# Substitutions in a minibinder against a glycosyl transferase family 28 protein

The target is a glycosyl transferase family 28 C-terminal domain-containing protein.

Target sequence: MIFVTVGTDTHQFDRLIKAMDDLVKKKATKEKVVAQIGNSTYEPKNFEYFRFKPYEEVEELTKKSNFVISHAGAGSIMLALENKKPVIVVPRLKKYDEHVNDHQIEITKELEKQGRILGVYDISELKEKINKVEKMKSKSFPKPRIPGIIENFIKSSF

Starting binder: SEEEIAEEIRKALLKALVEYINDEDNGGSSRDLMRWHKRVKRILKERGLDSKETIKVVDSFFDF

Here is the predicted structure of the unmutated complex.
């Protein structure tokens, strides 16, 4: 199973959902697809979808998947990596009215640089990245000191 | 400006996420990110930095 998620952002991510619908229609993947489409307006015709489920159900779908295709939300990415699932990340773009800004590009580039994810910067790359991910192994994450780092930055900057 | 403050906070969040992912000695979870999200918003409110623009950037960053 492939789990596709666009998160819970108020903006649509029809570009990703349409691309996946076309790939499944063309049998570019043999895996079953289940998608969280959130506030997207396009409703896929070739796979199961839902808009919003509780965290625990999204976690269960992630655990059942062979890999995840996700927008560049930190929560969705971390959930996949924590469960040792390969993740393909497609950043939301402001120019398509998918997000308030283009900050998801930077998140995607940085995490890809760290060797943690596969980034898709042109939707036409999606098929190639799906084929590549079948050969990947996921990595586990260490536990953090992160709340202290954020708090210290805020205190020192503001 | 509120936009400048929101951008600085976003940069700090990204730096912290990268450090979190790369810390070999710690285990992490998406539930830790849920706690971070709440803590960041609480700190912003305490500091009077919780503008609508800033909260929107923070919520978008942590999105599941």
């Amino acid at each position: 199973m492939i789990f596709v998620t666009v998160g819970t952002d108020t903006h649509q991510f029809d570009r990703l959902i349409k691309a996946m619908d076309d790939l499944v229609k063309k049998k570019a993947t043999k895996e079953k697809v289940v998608a969280q489409i959130g506030n997207s307006t396009y409703e896929p015709k070739n796979f199961e979808y839902f808009r919003f489920k509780p965290y625990e159900e999204v976690e269960e779908l992630t655990k059942k998947s062979n890999f995840v295709i996700s927008h560049a939300g930190a929560g969705s990415i971390m959930l996949a990596l924590e469960n040792k699932k390969p993740v393909i990340v497609v950043p939301r773009l402001k120019k398509y009215d998918e997000h308030v800004n283009d900050h998801q590009i930077e998140i995607t580039k940085e995490l890809e640089k760290q060797g943690r994810i596969l980034g898709v910067y042109d939707i036409s790359e999606l098929k190639e990245k799906i084929n590549k991910v079948e050969k990947m192994k996921s990595k586990s994450f260490p536990k953090p000191r992160i709340p202290g780092i954020i708090e210290n930055f805020i205190k020192s900057s503001f | 400006s509120e936009e400048e403050i929101a951008e600085e906070i976003r940069k700090a969040l990204l730096k912290a996420l990268v450090e979190y992912i790369n810390d070999e000695d710690n285990g992490g979870s998406s539930r830790d990110l849920m706690r971070w999200h709440k803590r960041v918003k609480r700190i912003l409110k305490e500091r009077g930095l919780d503008s609508k623009e800033t909260i929107k950037v923070v919520d978008s960053f942590f999105d599941f």

All structures and binding effects here are computed predictions, not experimental observations.

## 1. A16L and S60G

Judged against the starting design, A16L with S60G confers no appreciable change in predicted binding. In the binder's first helix, Leu16 keeps alanine's contact with target Ile150 and also reaches Phe153, but binder Leu13 loses Ile150. In the third helix, Gly60 replaces a serine that only grazes the target. Neither substitution is kept.

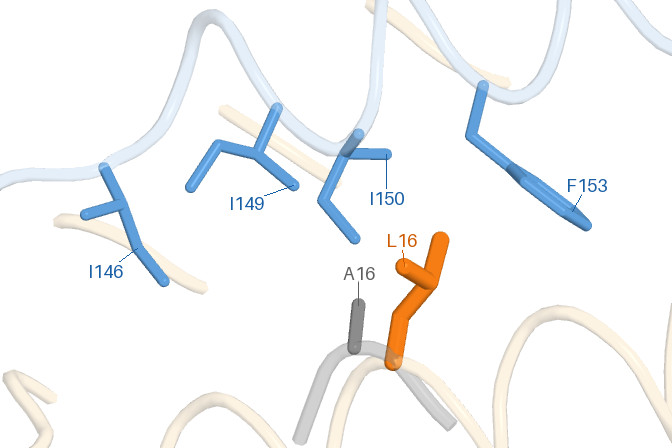
A16L beside target Ile150 and Phe153, with the old side chain gray, the new one orange and target residues blue. Dashes in these pictures mark polar contacts in a single prediction; some don't hold up in repeat predictions, and the text doesn't count them.

## 2. D25N, R47L and F64L

The variant with D25N, R47L and F64L is classed as affinity-reducing in the prediction. It cannot be placed reliably on the target, so only the old contacts are known. Binder Asp25 skims target Pro142, Arg47 rests against Lys155, and the terminal Phe64 lies against Tyr55 and Gly75. Losing that aromatic ring may matter, but its effect is not isolated. The starting design stays.

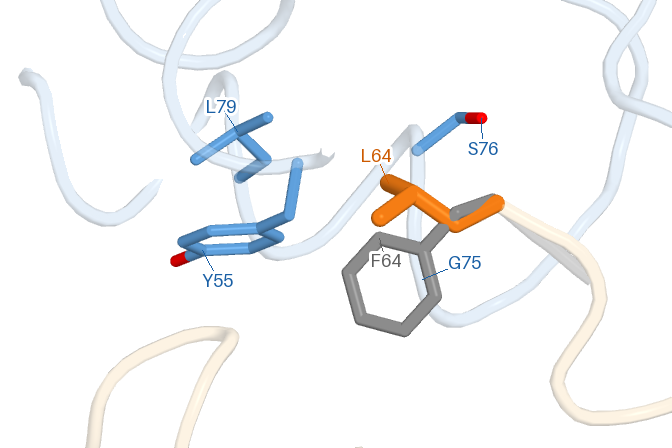
F64L with target Tyr55, Gly75, Ser76 and Leu79.

## 3. R10F

Predicted binding after R10F is much stronger. Arg10, in the binder's first helix, hydrogen-bonds to target His103 and forms a salt bridge with Glu106. Phenylalanine gives up both polar interactions but lies against His103, Glu106 and Ile107, and binder Val57 now meets His103 too. Burying a nonpolar ring here probably repays more than the salt bridge, which must compete with water. This variant becomes the running best.

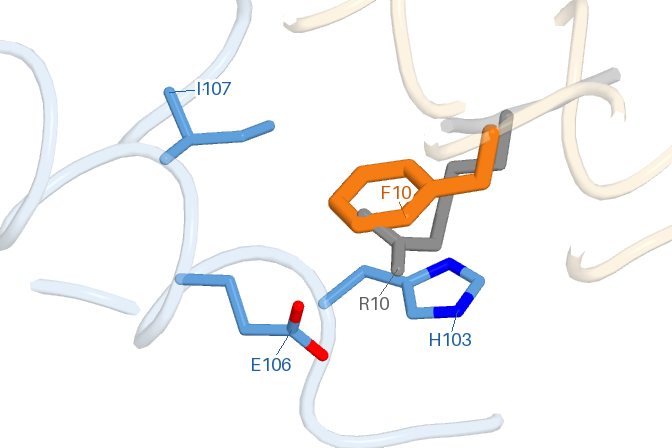
R10F with target His103, Glu106 and Ile107.

## 4. G27M, R31Y and L44E

Against the running best, G27M, R31Y and L44E together are predicted to make a poorer binder. Binder Met27 keeps the loop's backbone hydrogen bond to target Lys143 and adds nonpolar contact there. In the second helix, however, Tyr31 only brushes target Tyr55 and loses arginine's salt bridges to Glu56 and Glu59. Binder position 44 has no lasting target contact either way. The lost charge pairing is one possible cause, and the set is dropped.

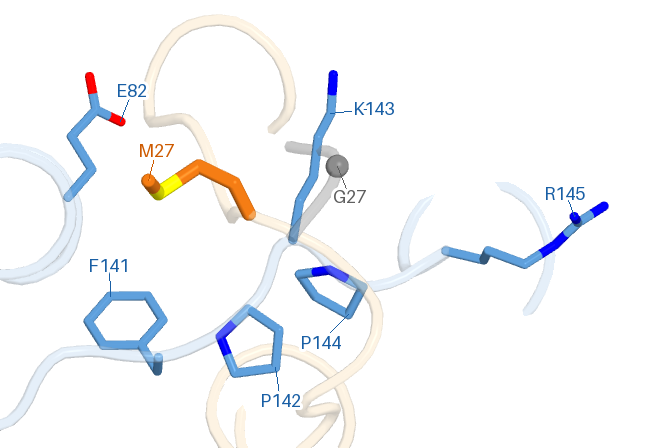
G27M near target Pro142, Lys143 and Pro144.

## 5. L14K, S29G and D63F

Once L14K, S29G and D63F are introduced, the modelled interaction weakens sharply. Binder Lys14 forms a salt bridge with target Glu106 but gives up leucine's contacts with Ile107 and Glu110. Binder Phe63 loses aspartate's hydrogen bonds to target Thr8, Asp9, Gly75 and Ser76, and sits only loosely there. Binder position 29 remains marginal. Both the lost nonpolar contact and the broken polar network could contribute. The running best stands.

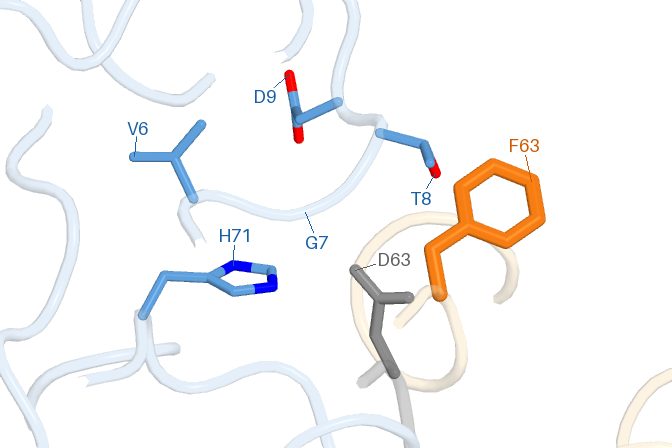
D63F with target Gly7, Thr8, Asp9 and His71.

## 6. A12R, I21R and I43S

It would seem that A12R, I21R and I43S leave predicted affinity about where it was. None of the new binder residues holds a stable target contact. Previously, Ala12 touched target Phe153, Ile21 met Met78 and Arg116, and Ile43 met Ile154 and Lys155. Binder Val18 gains a backbone hydrogen bond to target Arg116, but the contacts do not explain why so much loss is tolerated. The variant is not adopted.

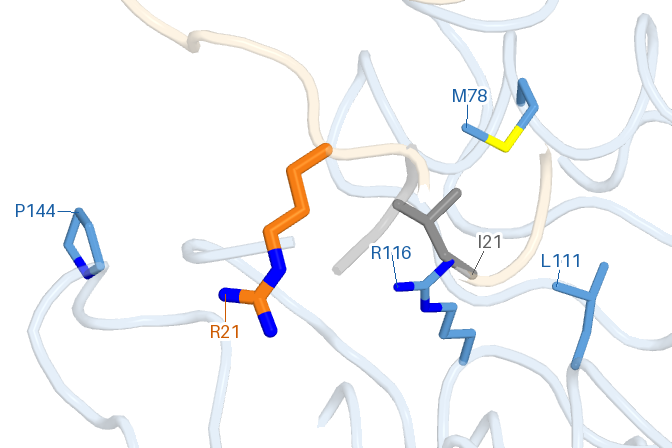
I21R with target Met78, Leu111, Arg116 and Pro144.

## 7. L17F, N26V and G28P

Judged against the running best, L17F, N26V and G28P confer essentially no change in computed binding. Binder Phe17 adds target Ala74 and Met78 to leucine's contact with Leu111. In the binder's loop, Pro28 settles against target Glu82, Lys143 and Pro144, while Val26 loses asparagine's hydrogen bond to the Lys143 backbone. Gains and losses may cancel, and nothing is carried forward.

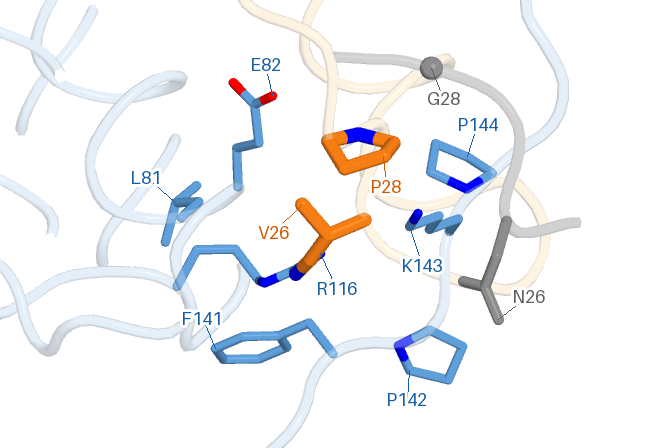
N26V and G28P near target Glu82, Pro142, Lys143 and Pro144, with the old binder laid onto the new pose.

## 8. Y20I, G28P and S30V

The combination of Y20I, G28P and S30V falls in the predicted affinity-enhancing class. Binder Ile20 gives up tyrosine's contacts with target Pro144, Ile146 and Pro147, and only grazes Met78. Pro28, replacing a glycine with little contact, now sits against target Met78, Leu81 and Glu82. Val30, early in the binder's second helix, trades serine's side-chain hydrogen bonds to target Tyr55 and Glu82 for nonpolar contact with both.

Closer nonpolar cover of the target's Met78 helix may explain the gain. Proline brought no net benefit in variant 7, so it cannot take the credit alone. All three substitutions enter the running best.

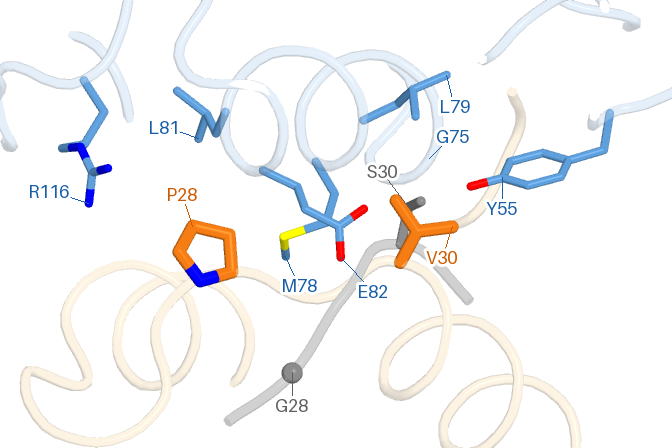
S30V and G28P with target Tyr55, Met78, Leu79, Leu81 and Glu82.

## 9. L17M

Binding after L17M is predicted to be weaker. Binder Met17 keeps target Leu111 and also reaches Ala74, Ile77 and Met78, but binder Phe62 loses its backbone hydrogen bond to target Gly75. Phenylalanine was tolerated at this position in variant 7, so size alone is an unlikely cause. The flexible methionine may cost more to order, or may disturb the neighboring backbone pairing. Leu17 stays.

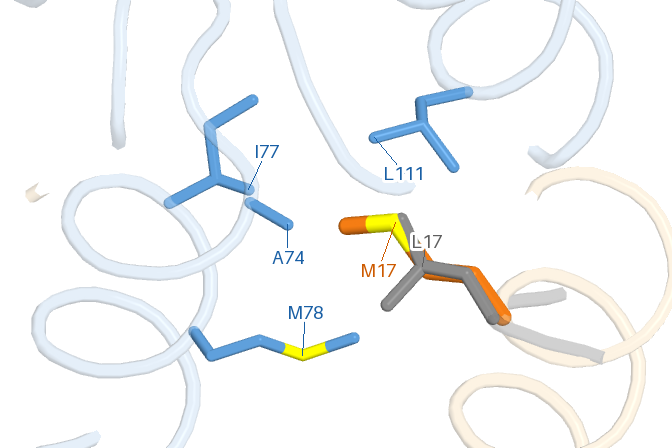
L17M with target Ala74, Ile77, Met78 and Leu111, with the old binder laid onto the new pose.

## 10. F10Y

Against the running best, F10Y is predicted to give a poorer binder. Tyr10 keeps the ring's contacts and adds hydrogen bonds to target Glu106 and the His103 backbone, while binder Val57 loses touch with His103. The new bonds may not repay stripping water from the hydroxyl. As with arginine, polar bonding here seems worth less than a plain nonpolar ring. Phe10 is retained.

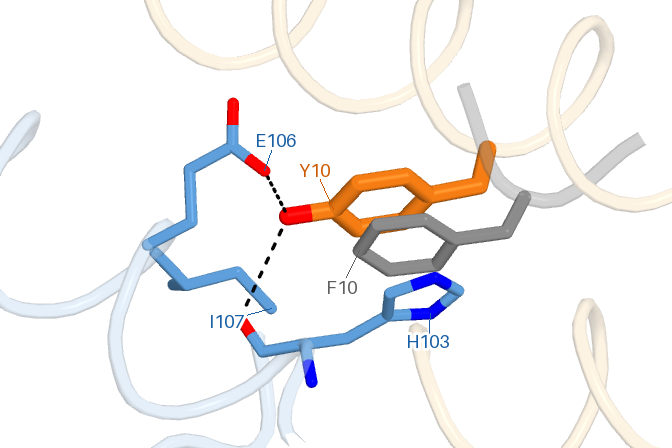
F10Y with target His103, Glu106 and Ile107.

## 11. S60D and D63E

Once S60D and D63E are introduced, the predicted interaction strengthens. Binder Asp60 rests against target His99, which serine only skimmed. Binder Glu63 preserves the hydrogen bonds to target Thr8, Asp9, Gly75 and Ser76 and adds a backbone bond to Ala74. Next to it, Phe64 gains contact with target Leu79 and a backbone hydrogen bond to His71.

The longer glutamate may seat the binder's tail better, even though both new acids lie near the negatively charged target Asp9. Their contributions are not separated, and both join the running best.

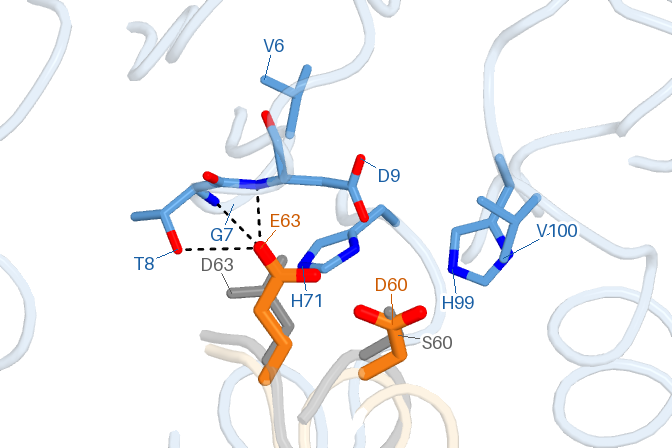
D63E and S60D with target Thr8, Asp9, His71 and His99.

## 12. E24P, V30S and E63D

It would seem that E24P, V30S and E63D lower the computed affinity. The binder shifts on the target, with loop position 24 still marginal. Binder Ser30 regains hydrogen bonds to target Tyr55 and Glu82 but lacks valine's contact with Met78. Binder Asp63 loses the backbone bond to target Ala74, and Phe64 loses its bond to His71. This fits a preference for Val30 and Glu63, though the proline may also contribute. The running best is unchanged.

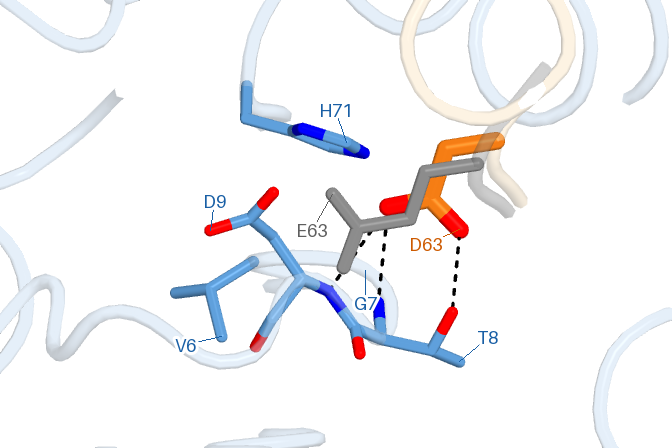
E63D with target Gly7, Thr8, Asp9 and His71.

## 13. F10T and K56L

Judged against the running best, F10T with K56L confers greatly diminished predicted binding. No dependable binding arrangement emerges. Threonine is probably too small to replace the binder's ring against target His103, Glu106 and Ile107. Leucine also cannot form binder Lys56's salt bridge with target Asp9, so either change could be responsible. Both are discarded.

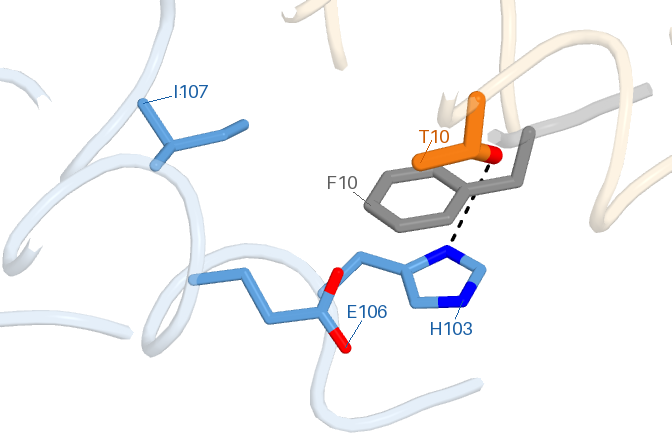
F10T with target His103, Glu106 and Ile107.

## 14. D32A, W36F and V57M

The variant carrying D32A, W36F and V57M is classed as affinity-enhancing by the prediction. Binder positions 32 and 36, in the second helix, make no persistent target contact before or after. In the third helix, Met57 meets target His103 as valine did. Elsewhere, binder Leu17 gains target Ala74 and Ile20 gains Met78. The direct contacts do not account for the improvement, which may reflect a resettling of the binder's helices. This becomes the running best.

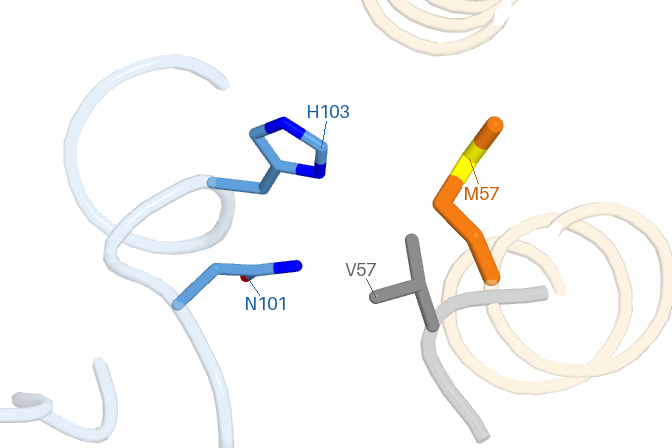
V57M with target Asn101 and His103.

## 15. F36I

Modelled binding after F36I is about the same. Neither side chain at binder position 36 engages the target consistently, which probably explains the tolerance. Binder Leu14 loses contact with target Glu106 at no evident cost. Phe36 stays.

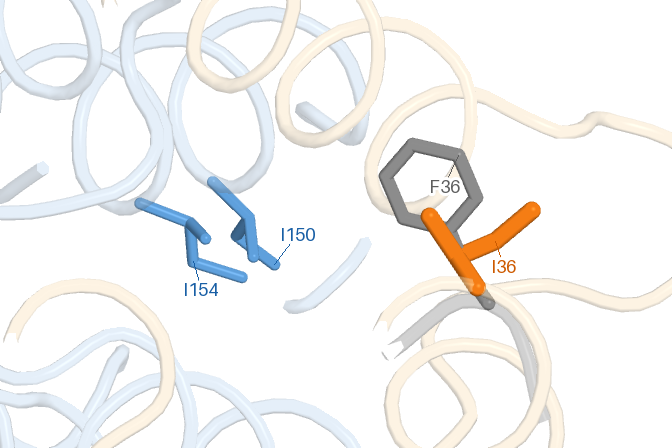
F36I with target Ile150 and Ile154.

## 16. E7D, S29K and L33R

Against the running best, E7D, S29K and L33R are predicted to leave a far poorer binder. The shorter binder Asp7 loses glutamate's hydrogen bond to target His103, while Lys29 gains contact with target Glu82. Binder Arg33 brings a charge to where leucine met target Ala74 and Met78, and binder Ile21 and Val30 both lose Met78. Disruption of this nonpolar patch is a plausible cause, though not isolated. The set is dropped.

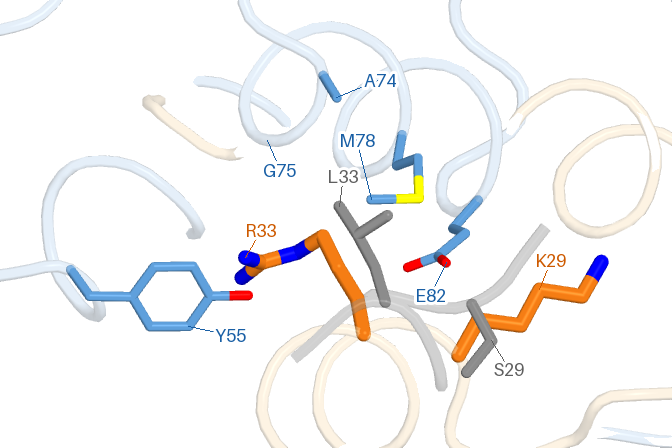
L33R and S29K with target Ala74, Gly75, Met78 and Glu82.

## The final design

The best design overall is variant 14, predicted to bind far better than the start and with a confidently modelled interface. It carries R10F, Y20I, G28P, S30V, D32A, W36F, V57M, S60D and D63E.

Final binder: SEEEIAEEIFKALLKALVEIINDEDNGPSVRALMRFHKRVKRILKERGLDSKETIKMVDDFFEF

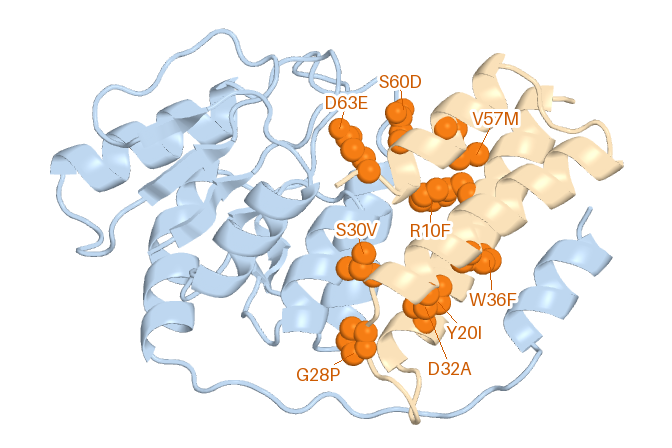
The final complex, with the target pale blue, the binder pale orange and side chains that differ from the start as orange spheres.

## What the predictions favor

The clearest preference is for phenylalanine at binder position 10, against target His103, Glu106 and Ile107. Leucines at binder positions 14 and 17 extend this nonpolar face toward target Leu111. Around target Met78, Leu79 and Leu81, the predictions favor nonpolar cover from binder Ile20, Pro28, Val30 and Leu33, although the evidence comes from combined substitutions.

At the binder's tail, they favor Glu63 hydrogen-bonding to the target's Thr8 loop, with Asp60 by His99 and backbone bonds from binder residues 61 to 63 to target Ala74, Gly75 and Ser76. Binder Phe64 covers target Tyr55 and Leu79. The starting contacts with the target's C-terminal stretch appear dispensable.

Tyrosine or arginine at binder position 10 and methionine at 17 are disfavored. Threonine at 10, charges at 14 or 33, and phenylalanine at 63 also warrant caution, as each belongs to a combination with much weaker predicted binding. Extra contacts or hydrogen bonds alone do not ensure a better prediction.